# Substitutions in a minibinder against ribosomal silencing factor RsfS

The target was ribosomal silencing factor RsfS from a Pseudomonadales bacterium.

Target sequence: MNSTQLSQLAVHALEEMKGQDIVCLNVQELTQITDYMVIVTGTSTTHLRSLAEELTRQVKEAGQAILGDEGRDSAEWILVDLGGVVVHIMLARTRALYSLEDLWNFGSKPGEVPVPPAVKDED

Starting binder sequence: LAELVARRLREGRRGLAALKEKRREAERRYDSEMLRRAFDHLDRAEAEFDRDFGRARTDEEKLRVLNSFRLKQIRVTVQVNAALLEARQ

The predicted pose of the binder on its target:
Amino acid sequence: MNSTQLSQLAVHALEEMKGQDIVCLNVQELTQITDYMVIVTGTSTTHLRSLAEELTRQVKEAGQAILGDEGRDSAEWILVDLGGVVVHIMLARTRALYSLEDLWNFGSKPGEVPVPPAVKDED
Amino acid sequence: LAELVARRLREGRRGLAALKEKRREAERRYDSEMLRRAFDHLDRAEAEFDRDFGRARTDEEKLRVLNSFRLKQIRVTVQVNAALLEARQ
Repeated sequence: MNSTQLSQLAVHALEEMKGQDIVCLNVQELTQITDYMVIVTGTSTTHLRSLAEELTRQVKEAGQAILGDEGRDSAEWILVDLGGVVVHIMLARTRALYSLEDLWNFGSKPGEVPVPPAVKDED
Repeated sequence: LAELVARRLREGRRGLAALKEKRREAERRYDSEMLRRAFDHLDRAEAEFDRDFGRARTDEEKLRVLNSFRLKQIRVTVQVNAALLEARQ
């Protein structure tokens, strides 16, 4: 499964669990960390954990490995690493504080590398 | 599996070095509690990584520790970038 297909699966799973304000950002040209970041808001800590659990279940059913997750204990901001996709599952207050969409438009990242020149048609 | 562990270790070390360089630059320019908290999270993540990676016995265990460290670095990066945007006010 390529990263685009994986991001679509992640969005679908989060929609099924009533995730709010789902955003999928193509960050391939912005960072080397991952290809896509998917951001979703949940209504409670229990809802965040349920979103993470269903996402994990559907990804595994599709034959893809989960590389890890982080933040389930406090469940204010859960990260799920699918490799080509990193999913941010957040309470509304936490999401507003960090404004992820704006940060990645301007932000630095660990392991910075030069952005390669654009290739028009080769993909 | 051992090749994947090695690649992730190189990536983790590179990411950590980049965040430490960003820390040095930020500390020269800003006096910000939000930045201090973000870099405290990095210090804790590094300590946890050093402990857990040193205890890991199998490549599977090492990979789990490395993947956890990668996620903590992503979180700290978001926190640092948010703090830098706020500090520019």

All structures and outcomes here were computed, and no affinity was measured.

## Trial 1: R75L

The R75L variant was predicted to bind far less strongly than the starting design, which served as the first baseline. Binder Arg75, on helix 3, had formed a salt bridge with target Glu70, hydrogen-bonded to the backbone of target Trp77 and packed against target Trp77 and Leu79. Leucine can make neither polar interaction, a likely reason for the loss, although the variant could not be placed reliably on the target. The substitution was discarded.

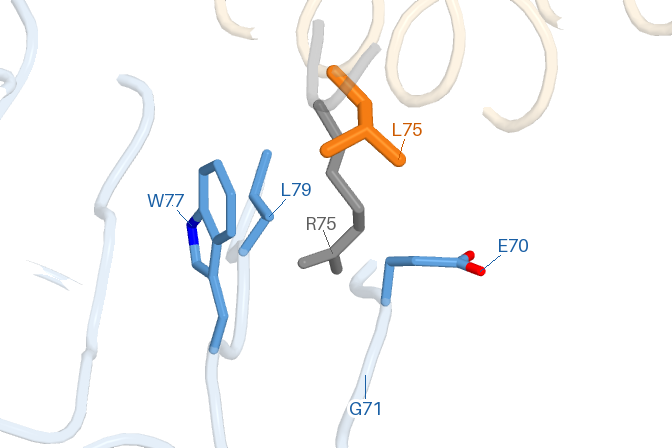
R75L with target Glu70, Gly71, Trp77 and Leu79, showing the old side chain in gray, the new one in orange and target residues in blue. Here and below, any dashes link polar atoms that lie close in one sampled model; the discussion ignores those that don't recur across predictions.

## Trial 2: Q79M

Predicted affinity for the target improved after Q79M. Binder Gln79, on helix 3, had rested against target Trp77 and Tyr98, and methionine kept the same partners, while binder Ile74 gained packing against target Leu79. A flexible, nonpolar thioether plausibly suited these aromatic rings better than an amide, which is costly to strip of water. The variant became the baseline.

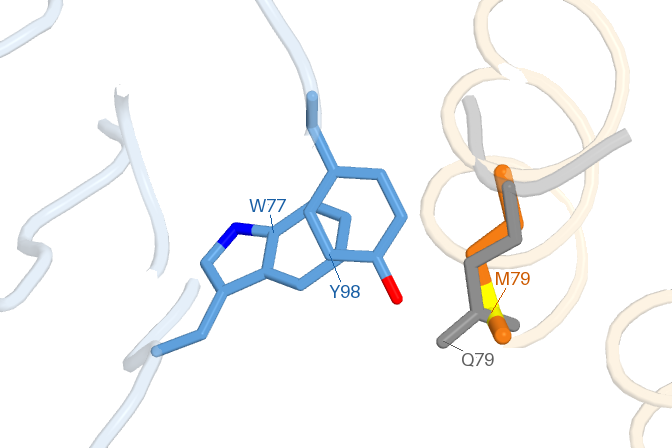
Q79M with target Trp77 and Tyr98.

## Trial 3: L85R

The computed outcome of L85R for engagement of the target was essentially no change. Binder Leu85, late in helix 3, had packed against target Leu103 and Phe106, whereas arginine hydrogen-bonded to the backbone of target Tyr98. The polar gain may have offset the hydrophobic loss. The baseline kept leucine.

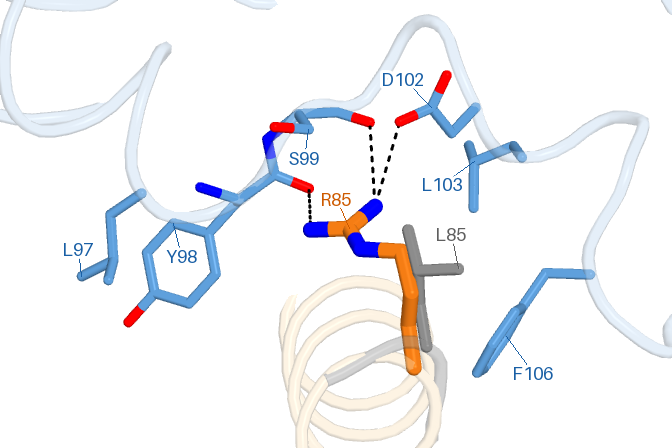
L85R with target Leu97, Tyr98, Ser99, Asp102, Leu103 and Phe106.

## Trial 4: L71I

The L71I variant was predicted to bind more strongly than the baseline. Binder Leu71, on helix 3, had lain across the target strands, touching Gly68, Asp69, Glu70, Leu79 and Asp81. Isoleucine exchanged target Gly68 for Val80 as the binder shifted, and binder Asn67 lost its hydrogen bond to the backbone of target Leu67. Because the isomers are similar in size and hydrophobicity, the gain probably reflected shape, with branching nearer the backbone fitting the strand surface better. L71I joined Q79M in the baseline.

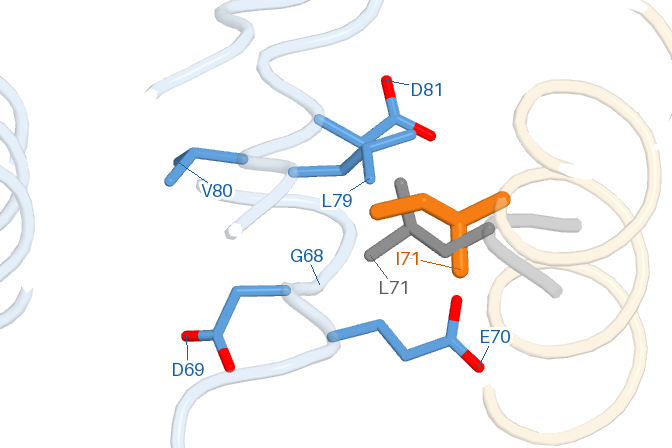
L71I with target Gly68, Asp69, Glu70, Leu79, Val80 and Asp81.

## Trial 5: D59L

Modelled affinity after D59L was about the same. Neither aspartate nor leucine at binder position 59, on helix 3, made a persistent contact with the target, so trading charge for hydrophobicity apparently mattered little there. The substitution was not retained.

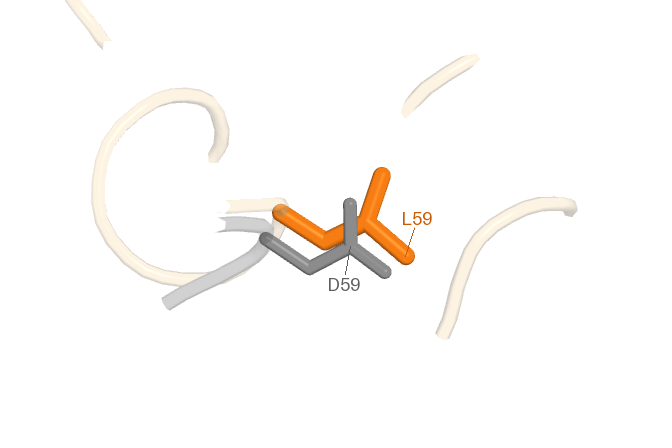
D59L, with no target residue near enough to be drawn.

## Trial 6: R75I

The predicted outcome of R75I was a large loss of engagement. Binder Arg75 had hydrogen-bonded to the backbones of target Glu70 and Trp77, paired with the Glu70 carboxylate and packed on target Trp77 and Leu79. In a displaced pose, isoleucine merely rested against target Glu70 and Pro116. Binder Lys72 lost its packing on target Glu70 and binder Met79 left target Trp77, although binder Arg70 gained packing on target Ile33. As with leucine, an aliphatic side chain seemed unable to replace a polar anchor, and arginine stayed.

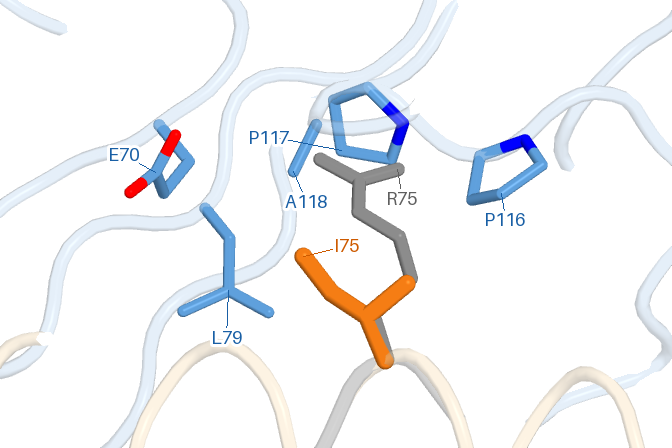
R75I with target Glu70, Leu79, Pro116, Pro117 and Ala118, with the old binder superposed on the new pose.

## Trial 7: R70I

The R70I variant was predicted to bind less strongly. Binder Arg70, on helix 3, had formed a salt bridge with target Asp81 and hydrogen bonds to the loop backbone at target Ile33 and Gly83. Isoleucine made no lasting contact, and binder Arg75 also lost its salt bridge to target Glu70. Binder Arg8 paired with target Asp81 instead and binder Asn67 regained its hydrogen bond to target Leu67, but these apparently did not compensate. The baseline was unchanged.

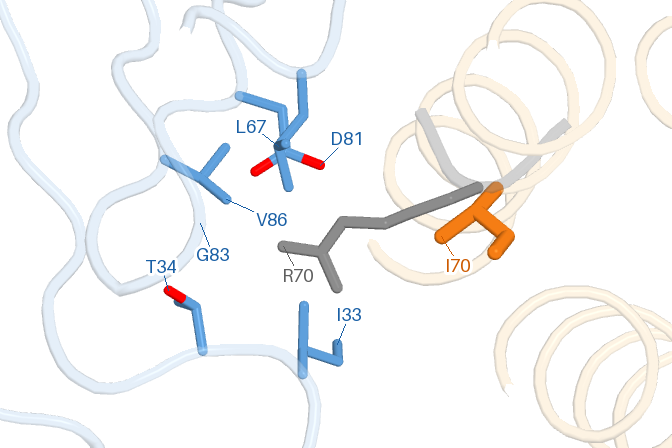
R70I with target Ile33, Thr34, Leu67, Asp81, Gly83 and Val86.

## Trial 8: L84I

Computed affinity after L84I was essentially unchanged. Binder Leu84, on helix 3, had only grazed target Val113, and isoleucine lost that contact as the pose moved. So marginal an interaction probably contributed little. Leucine was kept.

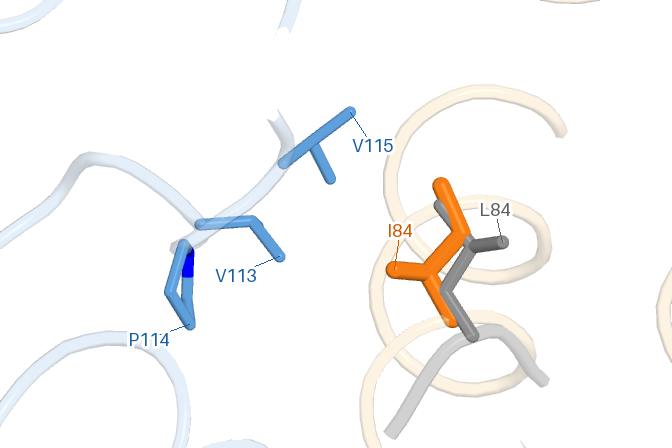
L84I with target Val113, Pro114 and Val115.

## Trial 9: I74L

The modelled outcome of I74L was a loss of engagement. At binder position 74, on helix 3, both residues packed against a hydrophobic patch formed by target Ile33, Leu79 and Val86, and binder Ala82 even gained packing on target Leu103. The contacts did not explain the loss, though the branching of isoleucine may have fitted the patch more closely. The substitution was dropped.

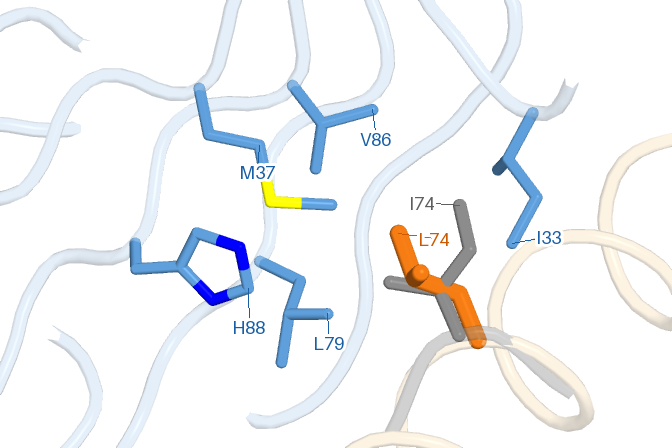
I74L with target Ile33, Met37, Leu79, Val86 and His88.

## Trial 10: N81S

The N81S variant was expected to bind about as strongly as the baseline. Binder Asn81, on helix 3, had packed against target Leu103, and the smaller serine did likewise despite a shift in pose. The amide therefore appeared dispensable, but with no clear gain the baseline kept asparagine.

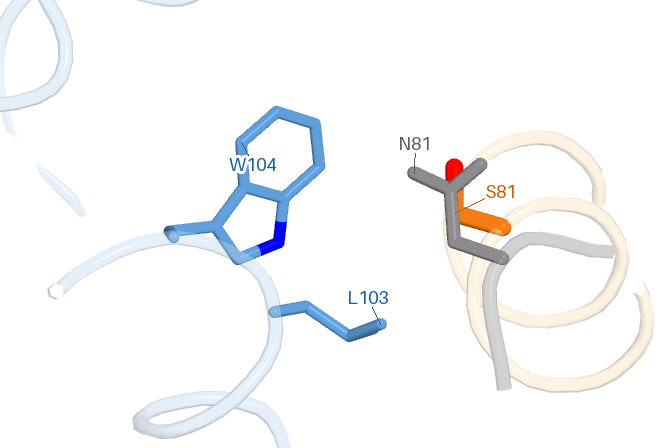
N81S with target Leu103 and Trp104.

## Trial 11: R70Q

Predicted affinity was reduced after R70Q. The binder moved, and glutamine only brushed target Ile33 and Asp81, without the salt bridge or backbone hydrogen bonds of binder Arg70. Together with R70I, this suggested that the site needed the reach and charge of arginine, and that polarity alone was insufficient. Arginine was retained.

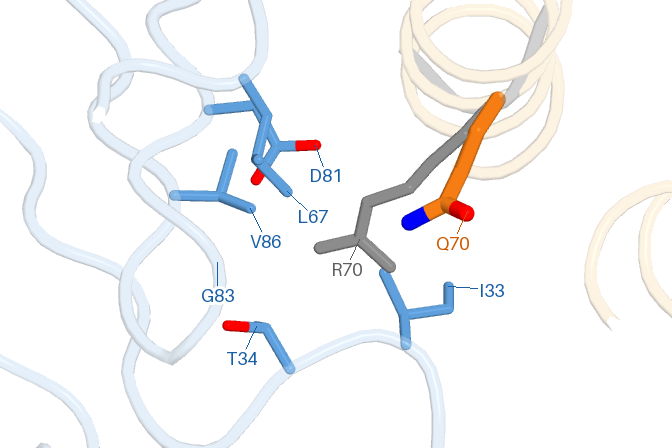
R70Q with target Ile33, Thr34, Leu67, Asp81, Gly83 and Val86.

## Trial 12: I71W

The computed outcome of I71W was a large loss of engagement. Binder Ile71 had fitted against target Asp69, Glu70, Leu79, Val80 and Asp81, whereas the tryptophan variant had no dependable pose from which to read contacts. The rigid indole was plausibly too bulky for the space between the binder helix and the target strands. The variant was set aside.

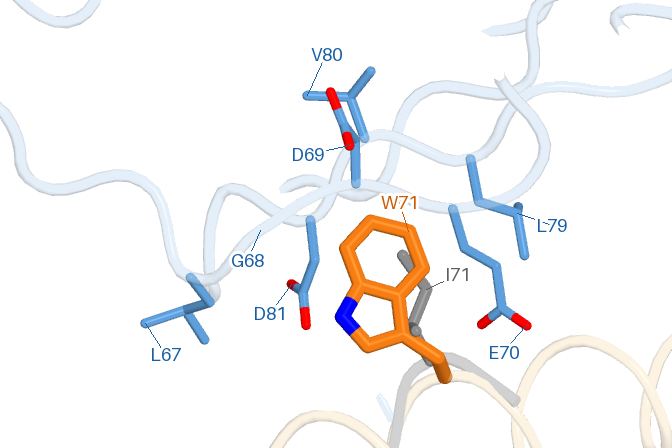
I71W with target Leu67, Gly68, Asp69, Glu70, Leu79, Val80 and Asp81.

## Trial 13: R88P

The R88P variant was expected to bind less strongly. Binder Arg88, at the end of helix 3, had packed against Val113 in a target loop, and proline made no sustained contact. Proline also lacks the backbone amide hydrogen that supports a helix, so either the lost packing or a disturbed helix end could have been responsible. The baseline kept arginine.

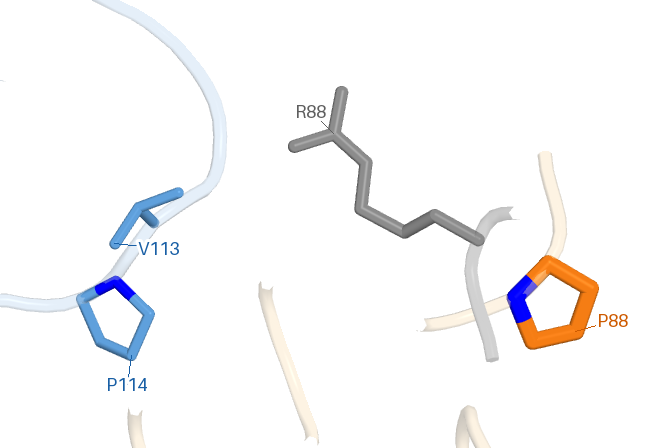
R88P with target Val113 and Pro114.

## Trial 14: I71R

Modelled affinity fell after I71R. In a shifted pose, binder Arg71 hydrogen-bonded to the backbones of target Leu67 and Asp69 and packed on target Gly68, Asp69, Leu79 and Asp81, but lacked the contacts of isoleucine with target Glu70 and Val80. Binder Arg70 gained packing on target Leu67, while binder Arg75 left target Leu79. No salt bridge formed at position 71 despite the nearby acids. As with tryptophan, a larger side chain seemed to spoil a compact fit, and isoleucine stayed.

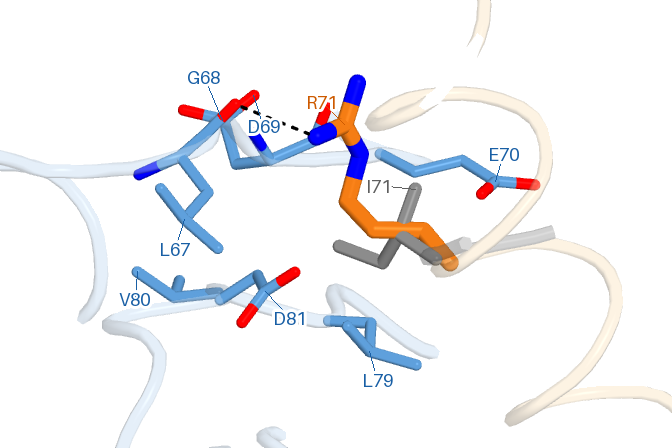
I71R with target Leu67, Gly68, Asp69, Glu70, Leu79, Val80 and Asp81.

## Trial 15: R14L

The predicted outcome of R14L was no appreciable change in engagement. Binder position 14, on helix 1, had no consistent target contact as either arginine or leucine. Binder Ala82 gained packing on target Leu103, with no evident benefit, and the substitution was not carried forward.

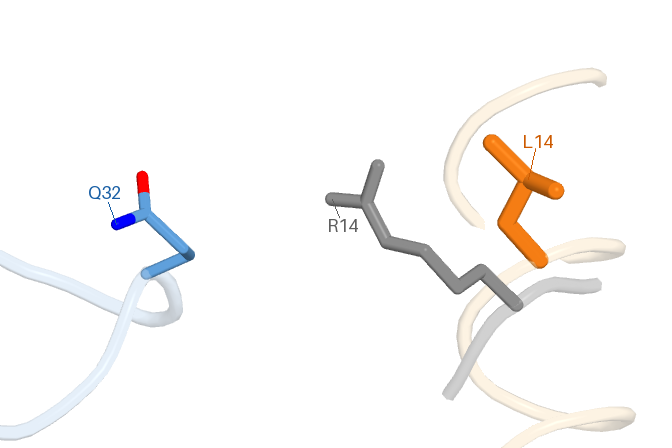
R14L with target Gln32.

## Trial 16: R14S

The R14S variant was predicted to bind about as strongly as the baseline. Like binder Arg14, serine formed no stable contact with the target, although the pose shifted and binder Ala82 again reached target Leu103. Tolerance of charged, hydrophobic and small polar residues suggested that this position contributed little to recognition. The baseline stood.

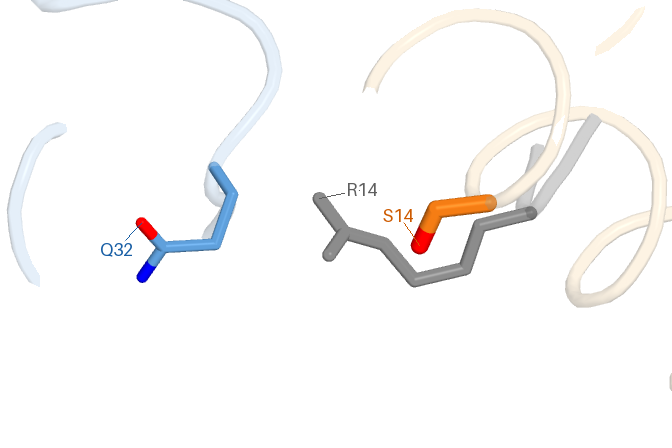
R14S with target Gln32.

## Trial 17: V78A

Computed affinity after V78A was roughly unchanged. Binder Val78, on helix 3, had packed against target Trp77, Tyr98 and Leu100, and alanine reached only Trp77. The contacts did not explain why the lost packing cost so little, although the strong helix preference of alanine might have compensated. Valine was kept.

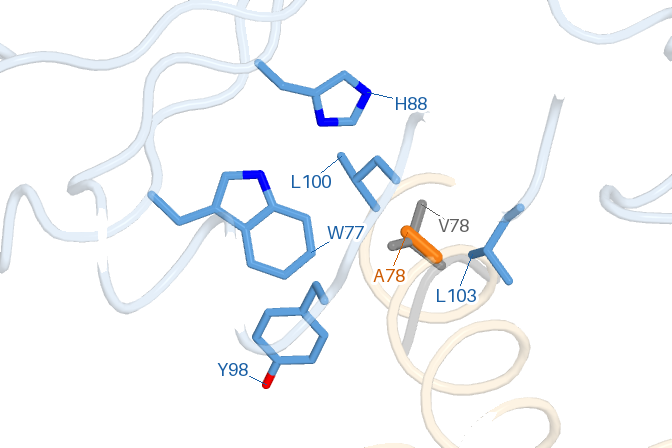
V78A with target Trp77, His88, Tyr98, Leu100 and Leu103.

## Trial 18: R75Q

The modelled outcome of R75Q was a loss of engagement. Glutamine preserved the packing of binder Arg75 on target Trp77 and Leu79, but neither its backbone hydrogen bonds nor its salt bridge to target Glu70. The pose shifted, and binder Ile74 lost contact with target Leu79. The penalty was smaller than with leucine or isoleucine, suggesting that an unbranched polar side chain could fill part of the role while the rest required the guanidinium group. Arginine remained.

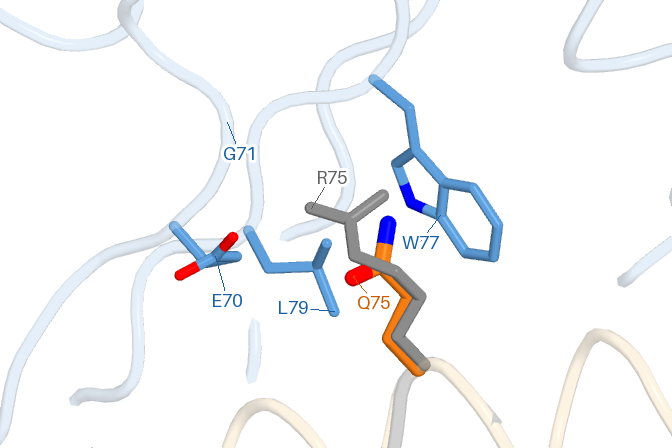
R75Q with target Glu70, Gly71, Trp77 and Leu79.

## Final design and preferences of the target

The best design carried L71I/Q79M. It was predicted to bind far more strongly than the starting design, and its interface was modelled with confidence.

Final binder sequence: LAELVARRLREGRRGLAALKEKRREAERRYDSEMLRRAFDHLDRAEAEFDRDFGRARTDEEKLRVLNSFRIKQIRVTVMVNAALLEARQ

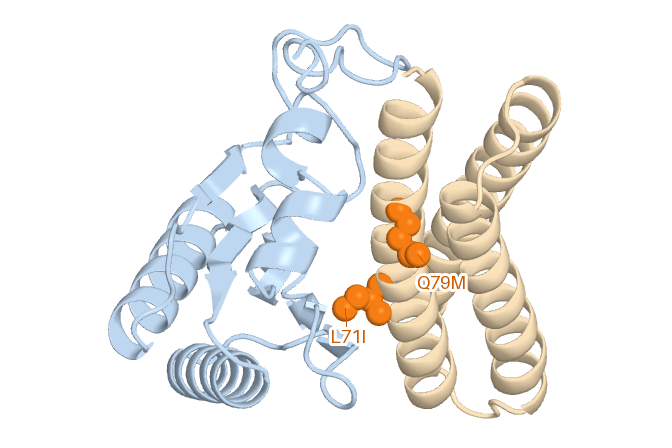
The final complex, with the target in pale blue, the binder in pale orange and the side chains that differ from the start as orange spheres.

The predictions favored an interface carried by binder helix 3, with arginines flanking a hydrophobic center. Binder Arg70 paired with target Asp81 and binder Arg75 with target Glu70, and both also hydrogen-bonded to the target backbone. Binder Lys72 added another salt bridge to target Glu70 but was not varied.

Among the nonpolar contacts, shape appeared to matter. The predictions preferred isoleucine to leucine both at binder position 71, against the target strands, and at position 74, against target Ile33, Leu79 and Val86. At binder position 79 they preferred methionine to glutamine beside target Trp77 and Tyr98. Binder positions 78, 81, 84 and 85 tolerated the single replacements tried, and positions 14 and 59 offered no gain.

The predictions disfavored aliphatic residues or glutamine at binder positions 70 and 75, large side chains such as tryptophan or arginine at position 71, and proline at position 88, where arginine packed against target Val113.